The target is a DUF6318 domain-containing protein from the bacterium Nocardioides, and the binder is a minibinder of 63 residues. Every binding outcome here, like every structure, is computed; none has been measured in a laboratory.

Target sequence: MIGDVSRTRAVLVALLLSTVGLAGCTDDDPEPAPPLPTTEAPTSPSATTAAPEDPEETVRAWVEARNAALQDGDMAAVRSLTSPTCRSCAGILDPIETVYKNGGHFETAGWTVQAANLKSQTDKSATVSTGLEFAEGRTVPEAGAKPVTYEAEKHIVVFKLRLTNDGWQVRFIGFVS

Starting design: DSSSYEELKEKMFRFLREEPGMSEEKAKKVIKIFEKYFLEGDDPEYFGFDPQMLAILVKIYED

A model of the two together, with the target as the first chain:
């Protein structure tokens, strides 16, 4: 007569996390020292932001913009990378905004992209599969509320994107599990 | 596709009834919220769910 819920958790992929922090410099530092090849000019111009033709960088930017929204409730950046018709995106973003409107907040690093792979791309659409780590943390859902605590998790998450005149936008997010 | 949307709902229902011990009525509400946001069309290929967000949704819409 034991309610054993651990079986239900068998679906959770709680594997070890060796987050090899990829939080290095975010720009193209000039190649050090005069290596032999002429410096092609460390022109890094390469956009440090997602280019219209680069869906994987758009997904990484979306994840970072979501993490930024967790910190202060400002949804503008992440919504600018999001199709207005993306229901799954709204299901992820609207609770963040609602928590802040209710006077709550988040205490979590958010999501980290551990791997990203472009699975398909056409002129106007793309699919990117990611391995995401969801950091542990707490959410205070409204002013004065008891926190909701959660542990770190890893998930495979698929992003589908569409190309618009302003660049790629996320139009669907699916949890493969 | 034999993996159906109804099968996904049943898996979520069992999870909500067992893990957090949620009443049947609350579990049905959470599944409705999930349906609103995550089951775009009838695409059952993506039948996982985010337990962290489900827990937060319960608190936000528990009312």
């Amino acid at each position: 007569m034991i309610g054993d819920v651990s079986r239900t958790r068998a679906v959770l992929v709680a594997l070890l996390l060796s987050t090899v922090g990829l939080a290095g410099c975010t720009d193209d530092d000039p190649e050090p020292a005069p290596p032999l090849p002429t410096t092609e000019a460390p022109t890094s111009p390469s956009a440090t932001t997602a280019a219209p033709e680069d869906p994987e960088e758009t997904v990484r930017a979306w994840v970072e913009a979501r993490n930024a929204a967790l910190q202060d409730g400002d949804m503008a950046a992440v919504r600018s990378l999001t199709s207005p018709t993306c229901r799954s995106c709204a299901g992820i973003l609207d609770p963040i905004e609602t928590v802040y409107k209710n006077g709550g907040h988040f205490e979590t690093a958010g999501w980290t992209v551990q791997a990203a792979n472009l699975k398909s791309q056409t002129d106007k659409s793309a699919t990117v599969s990611t391995g995401l780590e969801f950091a542990e943390g707490r959410t205070v859902p409204e002013a004065g509320a008891k926190p909701v605590t959660y542990e770190a998790e890893k998930h495979i998450v698929v992003f589908k994107l569409r190309l618009t005149n302003d660049g790629w936008q996320v139009r669907f997010i699916g949890f493969v599990s | 596709d034999s993996s159906s949307y109804e099968e996904l709902k049943e898996k979520m229902f069992r999870f909500l009834r067992e893990e957090p011990g949620m009443s049947e009525e609350k579990a049905k509400k959470v599944i409705k919220i999930f349906e609103k946001y995550f089951l775009e069309g009838d695409d059952p290929e993506y039948f996982g769910f985010d337990p962290q967000m489900l827990a937060i949704l319960v608190k936000i819409y528990e009312d």

The starting design is modelled as three helices. Helix 1 holds Ser4, helix 2 holds Lys36 to Phe38, and helix 3 runs from about Pro51 to Ile60. A long loop, including Glu40 to Asp50, joins helices 2 and 3. How this protein sits on the target is unclear, because the model doesn't settle on a placement it can support. For now, then, no contact between a binder residue and a target residue can be stated with any trust.

Each trial changes one or more binder residues in the working design, which is the best version so far. An edit is carried forward only if the result ranks better than that version. Before reading each outcome, try to predict it from the chemistry.

## Trial 1: M53N

Met53 lies in helix 3 of the binder. The edit replaces its long, nonpolar side chain with the shorter, polar amide of Asn. With the starting design not reliably placed, what Met53 touches is unknown.

The variant is predicted to be harmful: it ranks worse than the working design, which stays as it was. Asn53 has no dependable placement either. Lost nonpolar surface is a possible reason, but no contacts are available to test it.

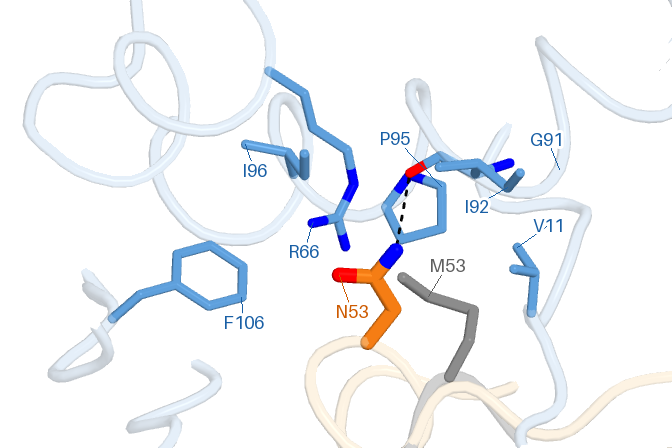
Close-up of M53N, with the old side chain in gray, the new one in orange and the target's residues, including Gly91, Ile92, Pro95 and Phe106, in blue. Only one of the repeated predictions is pictured each time, with dashes for its possible hydrogen bonds; a bond that most other predictions lack is treated as absent in the text.

## Trial 2: I56D

Ile56 is one helical turn after Met53 in helix 3. The edit exchanges a branched, nonpolar side chain for Asp, which is small and negatively charged. The contacts of Ile56 are also unknown at this stage.

Predicted binding is reduced, and the working design keeps Ile56. The new pose is as uncertain as the old one. A charge is costly to bury, so Asp would suit this position poorly if it faces a nonpolar surface, but that remains an inference.

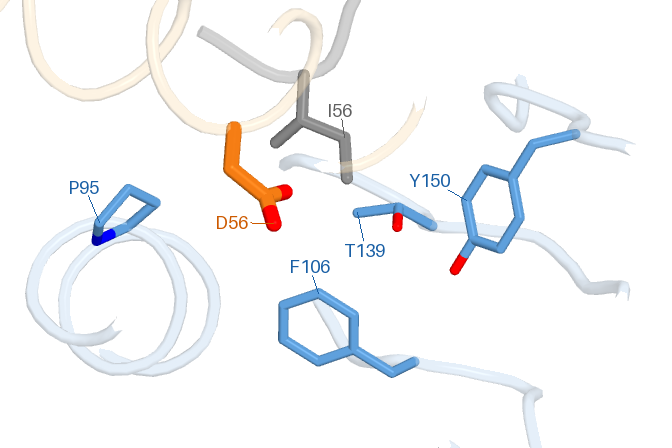
Close-up of I56D, with target residues Pro95, Phe106, Thr139 and Tyr150 drawn.

## Trial 3: F47Y, G48Y, M53Y

Three edits arrive together, and each introduces Tyr. Phe47 and Gly48 are in the loop before helix 3, and Met53 is in the helix. F47Y adds only a hydroxyl, G48Y puts a large ring where there was no side chain, and M53Y swaps a flexible chain for a rigid aromatic one. None of the old residues has a trustworthy contact.

The set scores below the working design in the model, so none of it is kept. There is still no dependable placement, and nothing shows which edit is responsible.

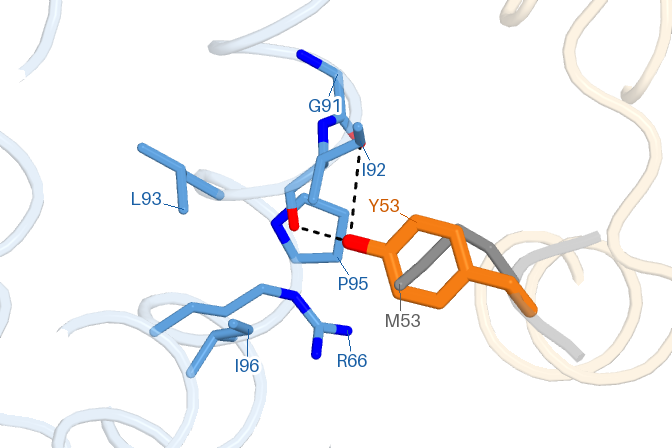
Close-up of M53Y, with target residues including Gly91, Ile92, Leu93 and Pro95 drawn.

## Trial 4: F49I

Phe49 is in the same loop, just before Asp50. The edit keeps the position nonpolar but replaces a flat aromatic ring with the smaller, branched Ile. What the ring touches can't yet be said.

The modelled interaction gets weaker, and Phe49 stays. Because both side chains are nonpolar, loss of the ring's size or aromatic character is the likeliest reason, though no reliable contact supports it.

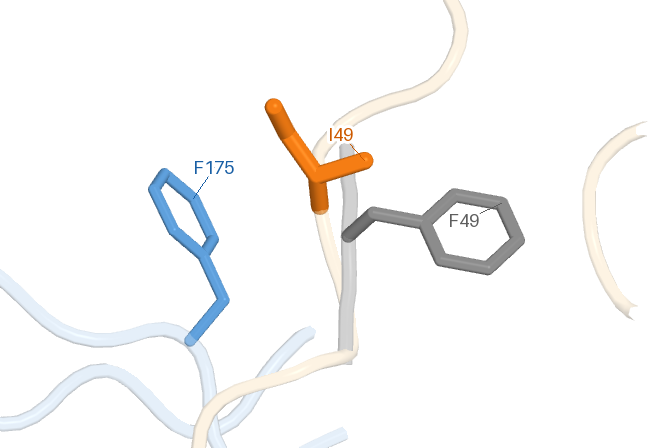
Close-up of F49I, with target residue Phe175 drawn.

## Trial 5: E19N, G48A, D50E

Glu19 sits in the loop between helices 1 and 2, and Gly48 and Asp50 in the loop before helix 3. E19N removes a negative charge, G48A adds a single methyl group, and D50E keeps the charge but lengthens the side chain. Their earlier contacts are unknown.

Together the edits rank worse by prediction, and the working design is unchanged. The variant has no trustworthy pose, so its contacts explain nothing, and the three effects can't be separated.

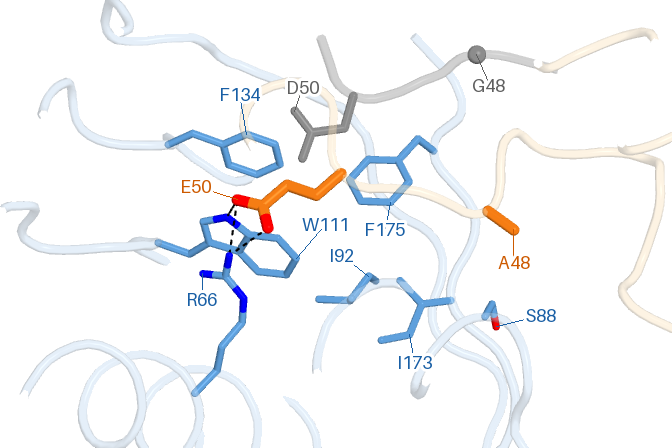
Close-up of D50E and G48A, with target residues including Ser88, Ile92, Phe134 and Phe175 drawn.

## Trial 6: D50P

This single edit returns to Asp50, the last loop residue before helix 3. It replaces a charged, flexible side chain with the compact, nonpolar ring of Pro. Contacts for Asp50 are still unavailable.

Predicted binding is improved by a large margin, and D50P is carried forward. The complex now has a pose that can be read, in which Pro50 rests against the target's Phe134, His155 and Phe175. The likely reason is that an uncharged side chain suits these aromatic neighbours better than a carboxylate does.

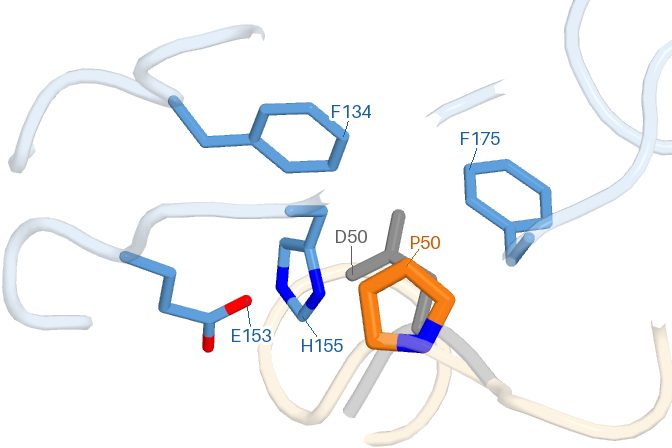
Close-up of D50P, with target residues Phe134, Glu153, His155 and Phe175 drawn.

## Trial 7: G41M, E45M, I60R

The old contacts can now be described. Gly41, in the loop, has no lasting contact with the target. Glu45, further along, shares a backbone-to-backbone hydrogen bond with the target's Ser177. Ile60, near the end of helix 3, lies against the target's Pro95 and Val99. The edits put Met at both loop positions and a long, positively charged Arg at position 60.

The combination ranks far worse in the model and is not kept. The dependable pose is lost, so no new contacts can be given. Placing a charge beside Pro95 and Val99 may contribute, but the three edits were never separated.

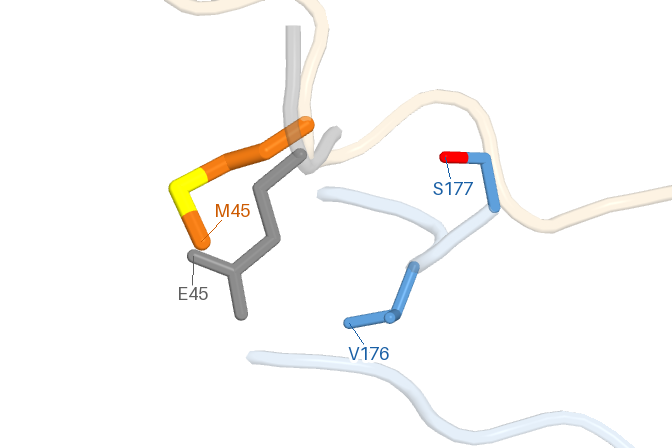
Close-up of E45M, the variant laid onto the earlier design's pose, with target residues Val176 and Ser177 drawn.

## Trial 8: E40K

Glu40 follows helix 2, at the start of the long loop, and lies against the target's Arg87. The edit reverses its charge from negative to positive.

The variant is predicted to be harmful, and Glu40 stays. Lys40 has only slight contact with Arg87. Elsewhere, Ile60 gains contact with Thr98, while the hydrogen bond between Glu45 and Ser177 disappears. Repulsion between two positive side chains is the likely reason for the weaker result.

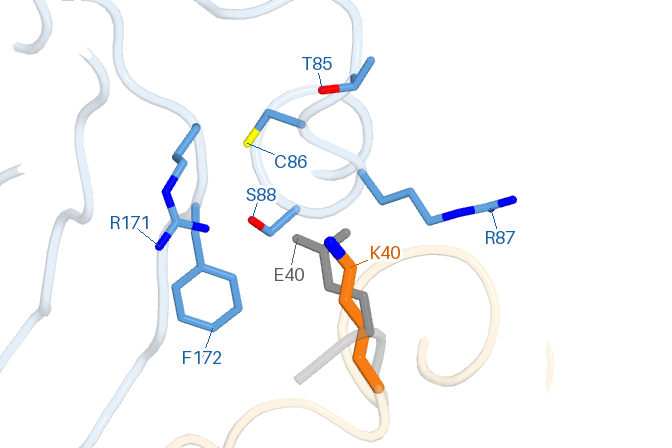
Close-up of E40K, with target residues including Arg87, Ser88 and Phe172 drawn.

## Trial 9: K59I

Lys59 is in helix 3, where its side chain lies along the target's Pro141 and Val148. The edit replaces this long, charged residue with the shorter, nonpolar Ile.

The variant scores far above the previous version in the model, and K59I joins the working design. Ile59 keeps both contacts and adds Thr139. Nearby, Ile56 moves from Tyr150 to Pro95, and Ile60 gains Thr98. The hydrogen bond between Glu45 and Ser177 is lost here too, so it can't be essential to a good prediction. The likely reason for the gain is that a nonpolar side chain suits Pro141 and Val148 better than a charged one.

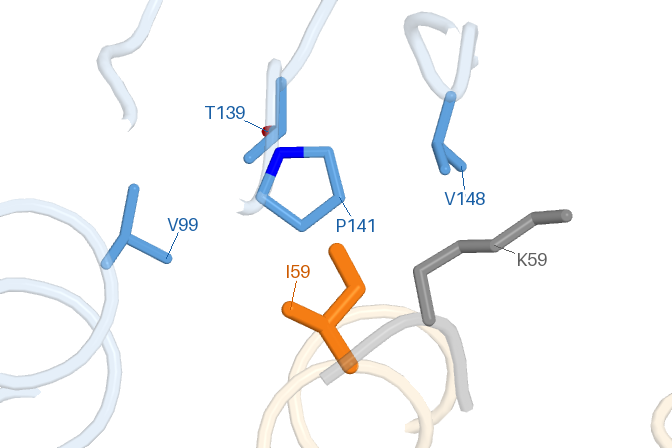
Close-up of K59I, with target residues Val99, Thr139, Pro141 and Val148 drawn.

## Trial 10: S4E, E19K, I60V

Ser4 in helix 1 and Glu19 in the loop after it have no lasting contact with the target. Ile60 touches Pro95 and Thr98. The edits give position 4 a negative charge, reverse the charge at position 19, and trim one carbon from position 60.

The modelled interaction gets stronger, by a plain but not large step, and all three edits are carried forward. Glu4 and Lys19 still don't meet the target, and Val60 keeps the same two neighbours as Ile60. The contacts therefore don't explain the gain, and no single edit can be credited.

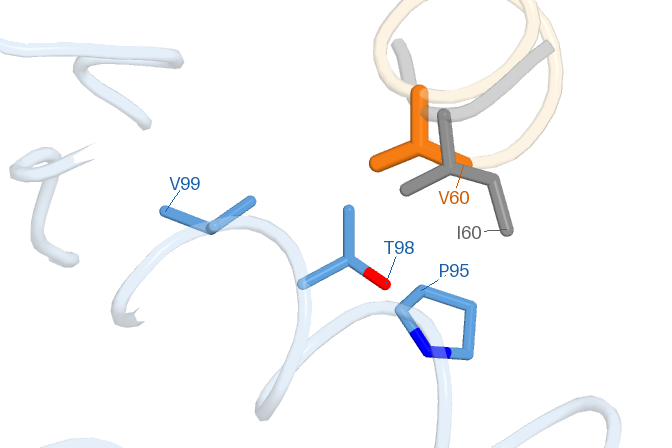
Close-up of I60V, with target residues Pro95, Thr98 and Val99 drawn.

## Trial 11: E45R, P50Y, P51L

Glu45 makes light contact with the target's Phe175 and Val176. Pro50 sits against Phe134, His155 and Phe175, and Pro51, the first residue of helix 3, against Glu153. The edits bring in a positive charge, a large aromatic ring and a flexible nonpolar chain, respectively.

The set ranks far worse by prediction and is dropped. Arg45 keeps its light contacts, but Tyr50 loses Phe134 and Leu51 has little left of Glu153. The whole binder shifts, and Ile56 loses Phe106. The bulk of Tyr may be hard to fit at position 50, though the edits came as a group.

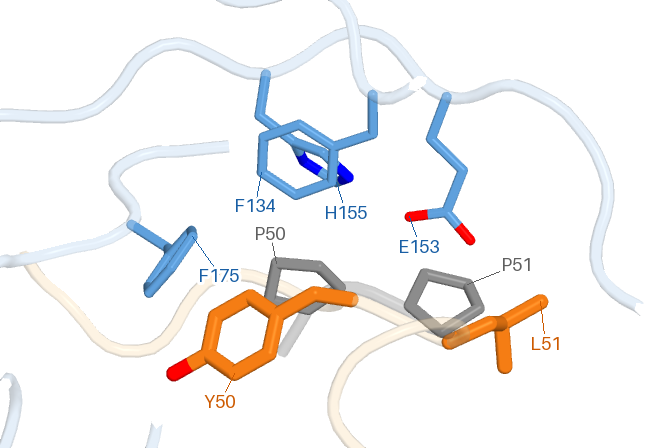
Close-up of P50Y and P51L, with target residues Phe134, Glu153, His155 and Phe175 drawn.

## Trial 12: Y46Q, F47W, I56A

Tyr46, in the loop, covers a broad patch of the target: Val158, Lys160, Phe172, Gly174 and Val176. Its neighbour Phe47 only grazes Phe175. In helix 3, Ile56 rests against Pro95 and Phe106. The edits replace an aromatic ring with a polar amide, enlarge another ring, and cut Ile back to a methyl group.

Predicted binding is greatly reduced, and the edits are left out. Gln46 keeps only Phe172 and Gly174, Trp47 changes little, and Ala56 has no lasting contact. A new salt bridge between the binder's Asp43 and the target's Lys160 doesn't make up the difference. Lost contact area at positions 46 and 56 is the likely reason, in unknown shares.

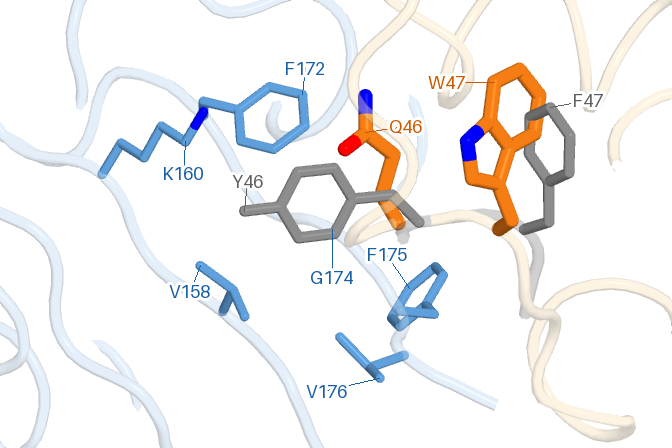
Close-up of Y46Q and F47W, with target residues including Val158, Lys160, Phe172 and Gly174 drawn.

## Trial 13: G48S

Gly48 is a loop residue joined to the target's Phe175 by a hydrogen bond between backbones. The edit adds a small, polar side chain.

The variant ranks worse in the model, and Gly48 stays. Yet Ser48 keeps the original bond, and its side chain touches Ser177 and hydrogen-bonds to that residue's backbone. Glu40, Phe49 and Met53 also gain contacts, with Phe172, Phe175 and Phe134 respectively, while Ile56 loses Phe106. This tally doesn't account for the result, a reminder that more contacts need not mean a better prediction.

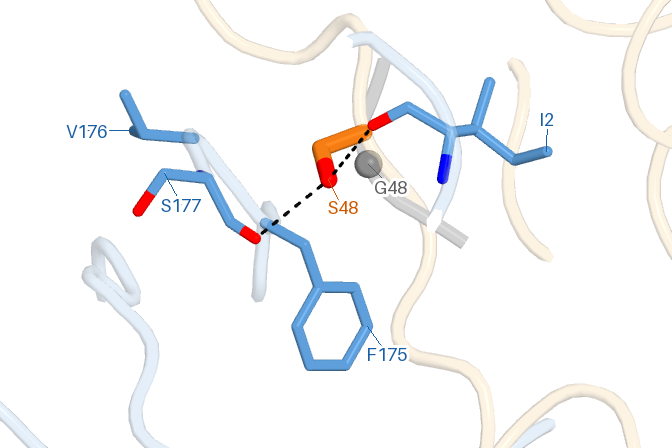
Close-up of G48S, the old binder laid onto the new pose, with target residues Ile2, Phe175, Val176 and Ser177 drawn.

## Trial 14: K36D

Lys36, in helix 2, makes only slight contact with the target's Arg87. The edit reverses its charge, putting a negative side chain near a positive one.

Predicted binding is essentially unchanged, so the working design keeps Lys36. The backbone of Asp36 forms a hydrogen bond to Arg87, while Glu40 no longer lies against that same residue. One contact replaces another, which may be why the edit is neutral.

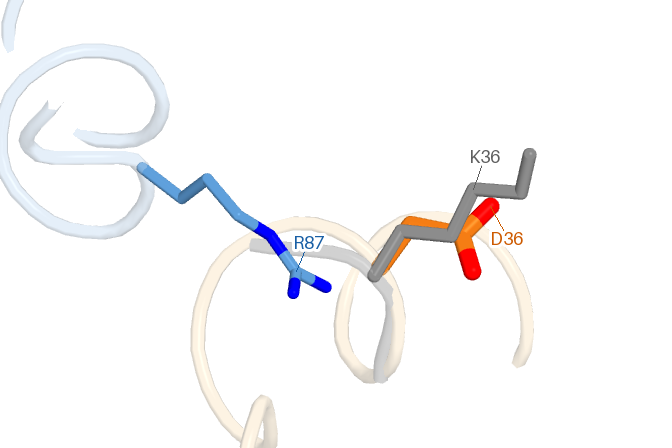
Close-up of K36D, with target residue Arg87 drawn.

## Trial 15: F38V, P51R, Q52S

Phe38, in helix 2, fills a space among the target's Ser88, Gly91, Ile92 and Phe175. Pro51 lies against Glu153. Gln52, next in helix 3, touches Phe134, Tyr150 and Glu153; its side chain hydrogen-bonds to the backbones of Ala135 and Glu151, and its own backbone bonds to Glu153. The edits shrink positions 38 and 52 and place a positive charge at 51.

The group is predicted to be very harmful and isn't adopted. Val38 keeps only Phe175. Arg51 bonds to Glu153 through its backbone. Ser52 still bonds to Glu153 but loses Phe134 and both bonds to Ala135 and Glu151. Glu40 exchanges its salt bridge with Arg87 for contact with Phe172, and Tyr37 loses Ala90. The smaller side chains at 38 and 52 reach less of the target, a likely cause that can't be divided between them.

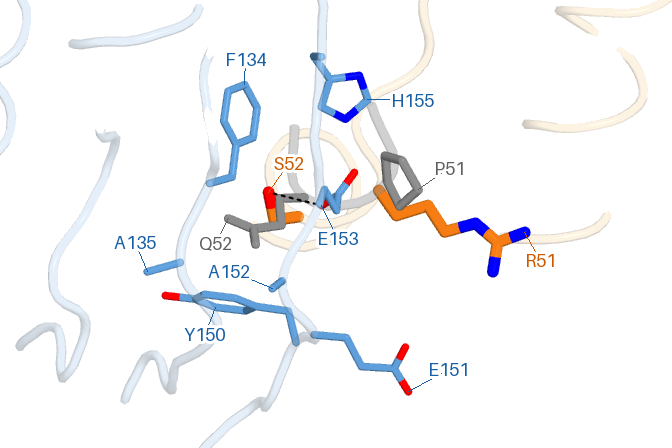
Close-up of Q52S and P51R, with target residues including Phe134, Ala135, Tyr150, Glu151 and Glu153 drawn.

## Trial 16: Q52R

Now position 52 changes alone. Gln52 has the contacts just described, and the edit replaces its neutral amide with a longer, positively charged side chain.

The variant scores far below the working design in the model, and Gln52 remains. Arg52 keeps the three packing neighbours and the side-chain bonds to the backbones of Ala135 and Glu151. It loses the backbone bond to Glu153, the binder shifts, and Ile59 loses Thr139. The extra length of Arg may fit poorly here.

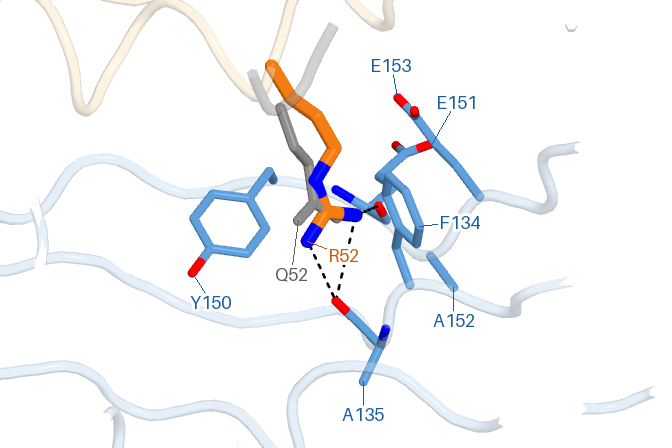
Close-up of Q52R, with target residues including Phe134, Ala135, Tyr150, Glu151 and Glu153 drawn.

## Trial 17: E45D, Q52R, I56L

Q52R returns with two gentle edits. E45D shortens an acidic side chain that only grazes Phe175 and Val176, and I56L rearranges the nonpolar side chain resting against Pro95 and Phe106.

Once more the predicted result is far worse, and nothing is carried forward. Asp45 behaves like Glu45, and Leu56 keeps Pro95 but loses Phe106. Arg52 retains every contact listed for Gln52, including the backbone bond to Glu153, so losing that bond can't be the whole problem with Arg. Since Q52R alone is also strongly unfavorable in the model, it probably accounts for much of the drop; the shares of the other two are unknown.

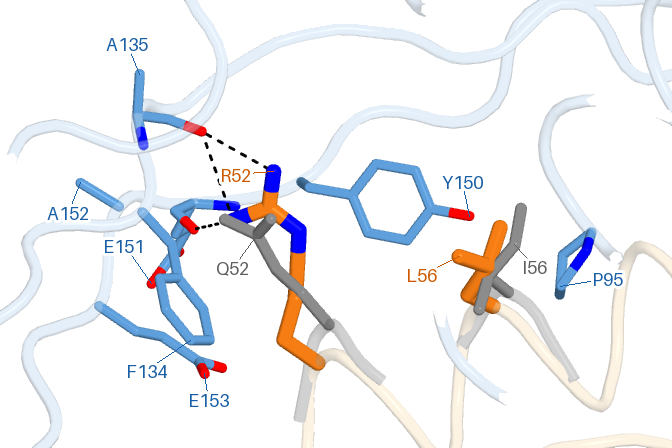
Close-up of Q52R and I56L, with target residues including Pro95, Phe134, Ala135, Tyr150 and Glu153 drawn.

## Trial 18: E40P

Glu40 both touches the target's Arg87 and forms a salt bridge with it. The edit substitutes Pro, which has no charge to offer.

The change is predicted to be harmless: the variant ranks about level, and the working design keeps Glu40. Pro40 gives up Arg87 and rests against Phe172 instead. The new nonpolar contact may offset the lost salt bridge. Set beside E40K, this suggests that a positive charge here matters more than the absence of a negative one.

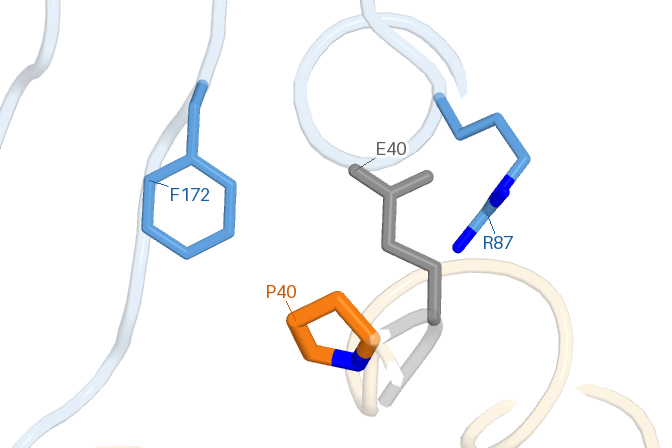
Close-up of E40P, with target residues Arg87 and Phe172 drawn.

## Trial 19: P50H

Pro50 still lies against Phe134, His155 and Phe175. The edit puts the larger, more polar aromatic ring of His in its place.

Predicted binding is unchanged within the model's resolution, and Pro50 stays. His50 keeps all three neighbours, and the binder's Phe34 gains contact with Phe175. Keeping the same contacts without a carboxylate probably explains why His is tolerated.

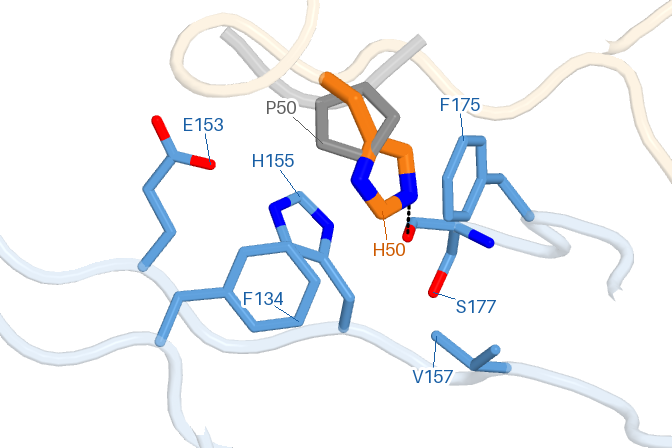
Close-up of P50H, with target residues including Phe134, Glu153, His155 and Phe175 drawn.

## The overall best design

The best design overall is the one set in trial 10. It differs from the start by S4E, E19K, D50P, K59I and I60V, ranks far better than the start in the model, and has a confident predicted interface.

Final design: DSSEYEELKEKMFRFLREKPGMSEEKAKKVIKIFEKYFLEGDDPEYFGFPPQMLAILVIVYED

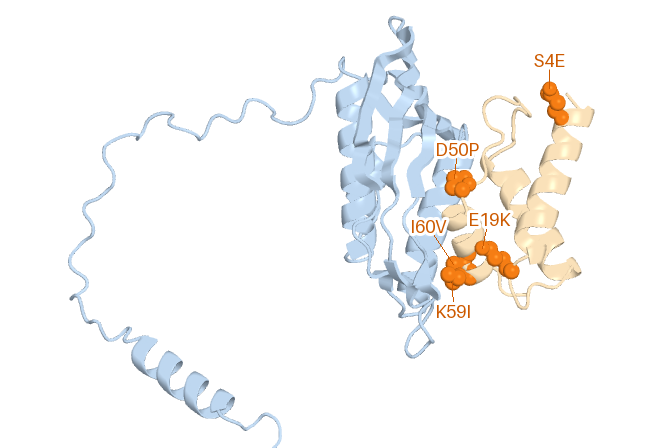
The whole final complex, with the target in pale blue, the binder in pale orange and the side chains that differ from the start as orange spheres.

## What this target wants from a binder

The predictions favor a binder that presents a mostly nonpolar face, with a few well-placed polar groups.

Helix 3 carries much of it. Position 59 favors nonpolar Ile over Lys beside Thr139, Pro141 and Val148. Position 60 accepts Ile or Val near Pro95; Arg appeared only in a failing group. At 56, Ile meets Pro95 and Phe106. Asp alone ranked worse there, though before the pose was clear, while Ala and Leu were tried only in groups that fell sharply. Met53 reaches Ile92 and Phe175, and Asn did worse in its place. Position 52 favors Gln, whose side chain bonds to the target's backbone; Arg is strongly disfavored even when those bonds survive.

In the loop, position 50 favors Pro, with His about equal, beside Phe134, His155 and Phe175. Asp is much poorer, and Glu and Tyr did badly only in company. Gly48 is better left without a side chain: Ser alone ranked worse. Broad aromatic residues appear useful at 46 and, in helix 2, at 38, although their replacements were never tested alone. Near Arg87, position 40 tolerates Glu or Pro but not Lys, and position 36 tolerates either charge.

What to avoid, then, is charge against the nonpolar patches, a positive charge at position 40, and Arg at position 52. Two cautions remain. The gain from S4E, E19K and I60V has no explanation in the contacts, and G48S added contacts yet ranked worse, so counting contacts is no substitute for testing each edit.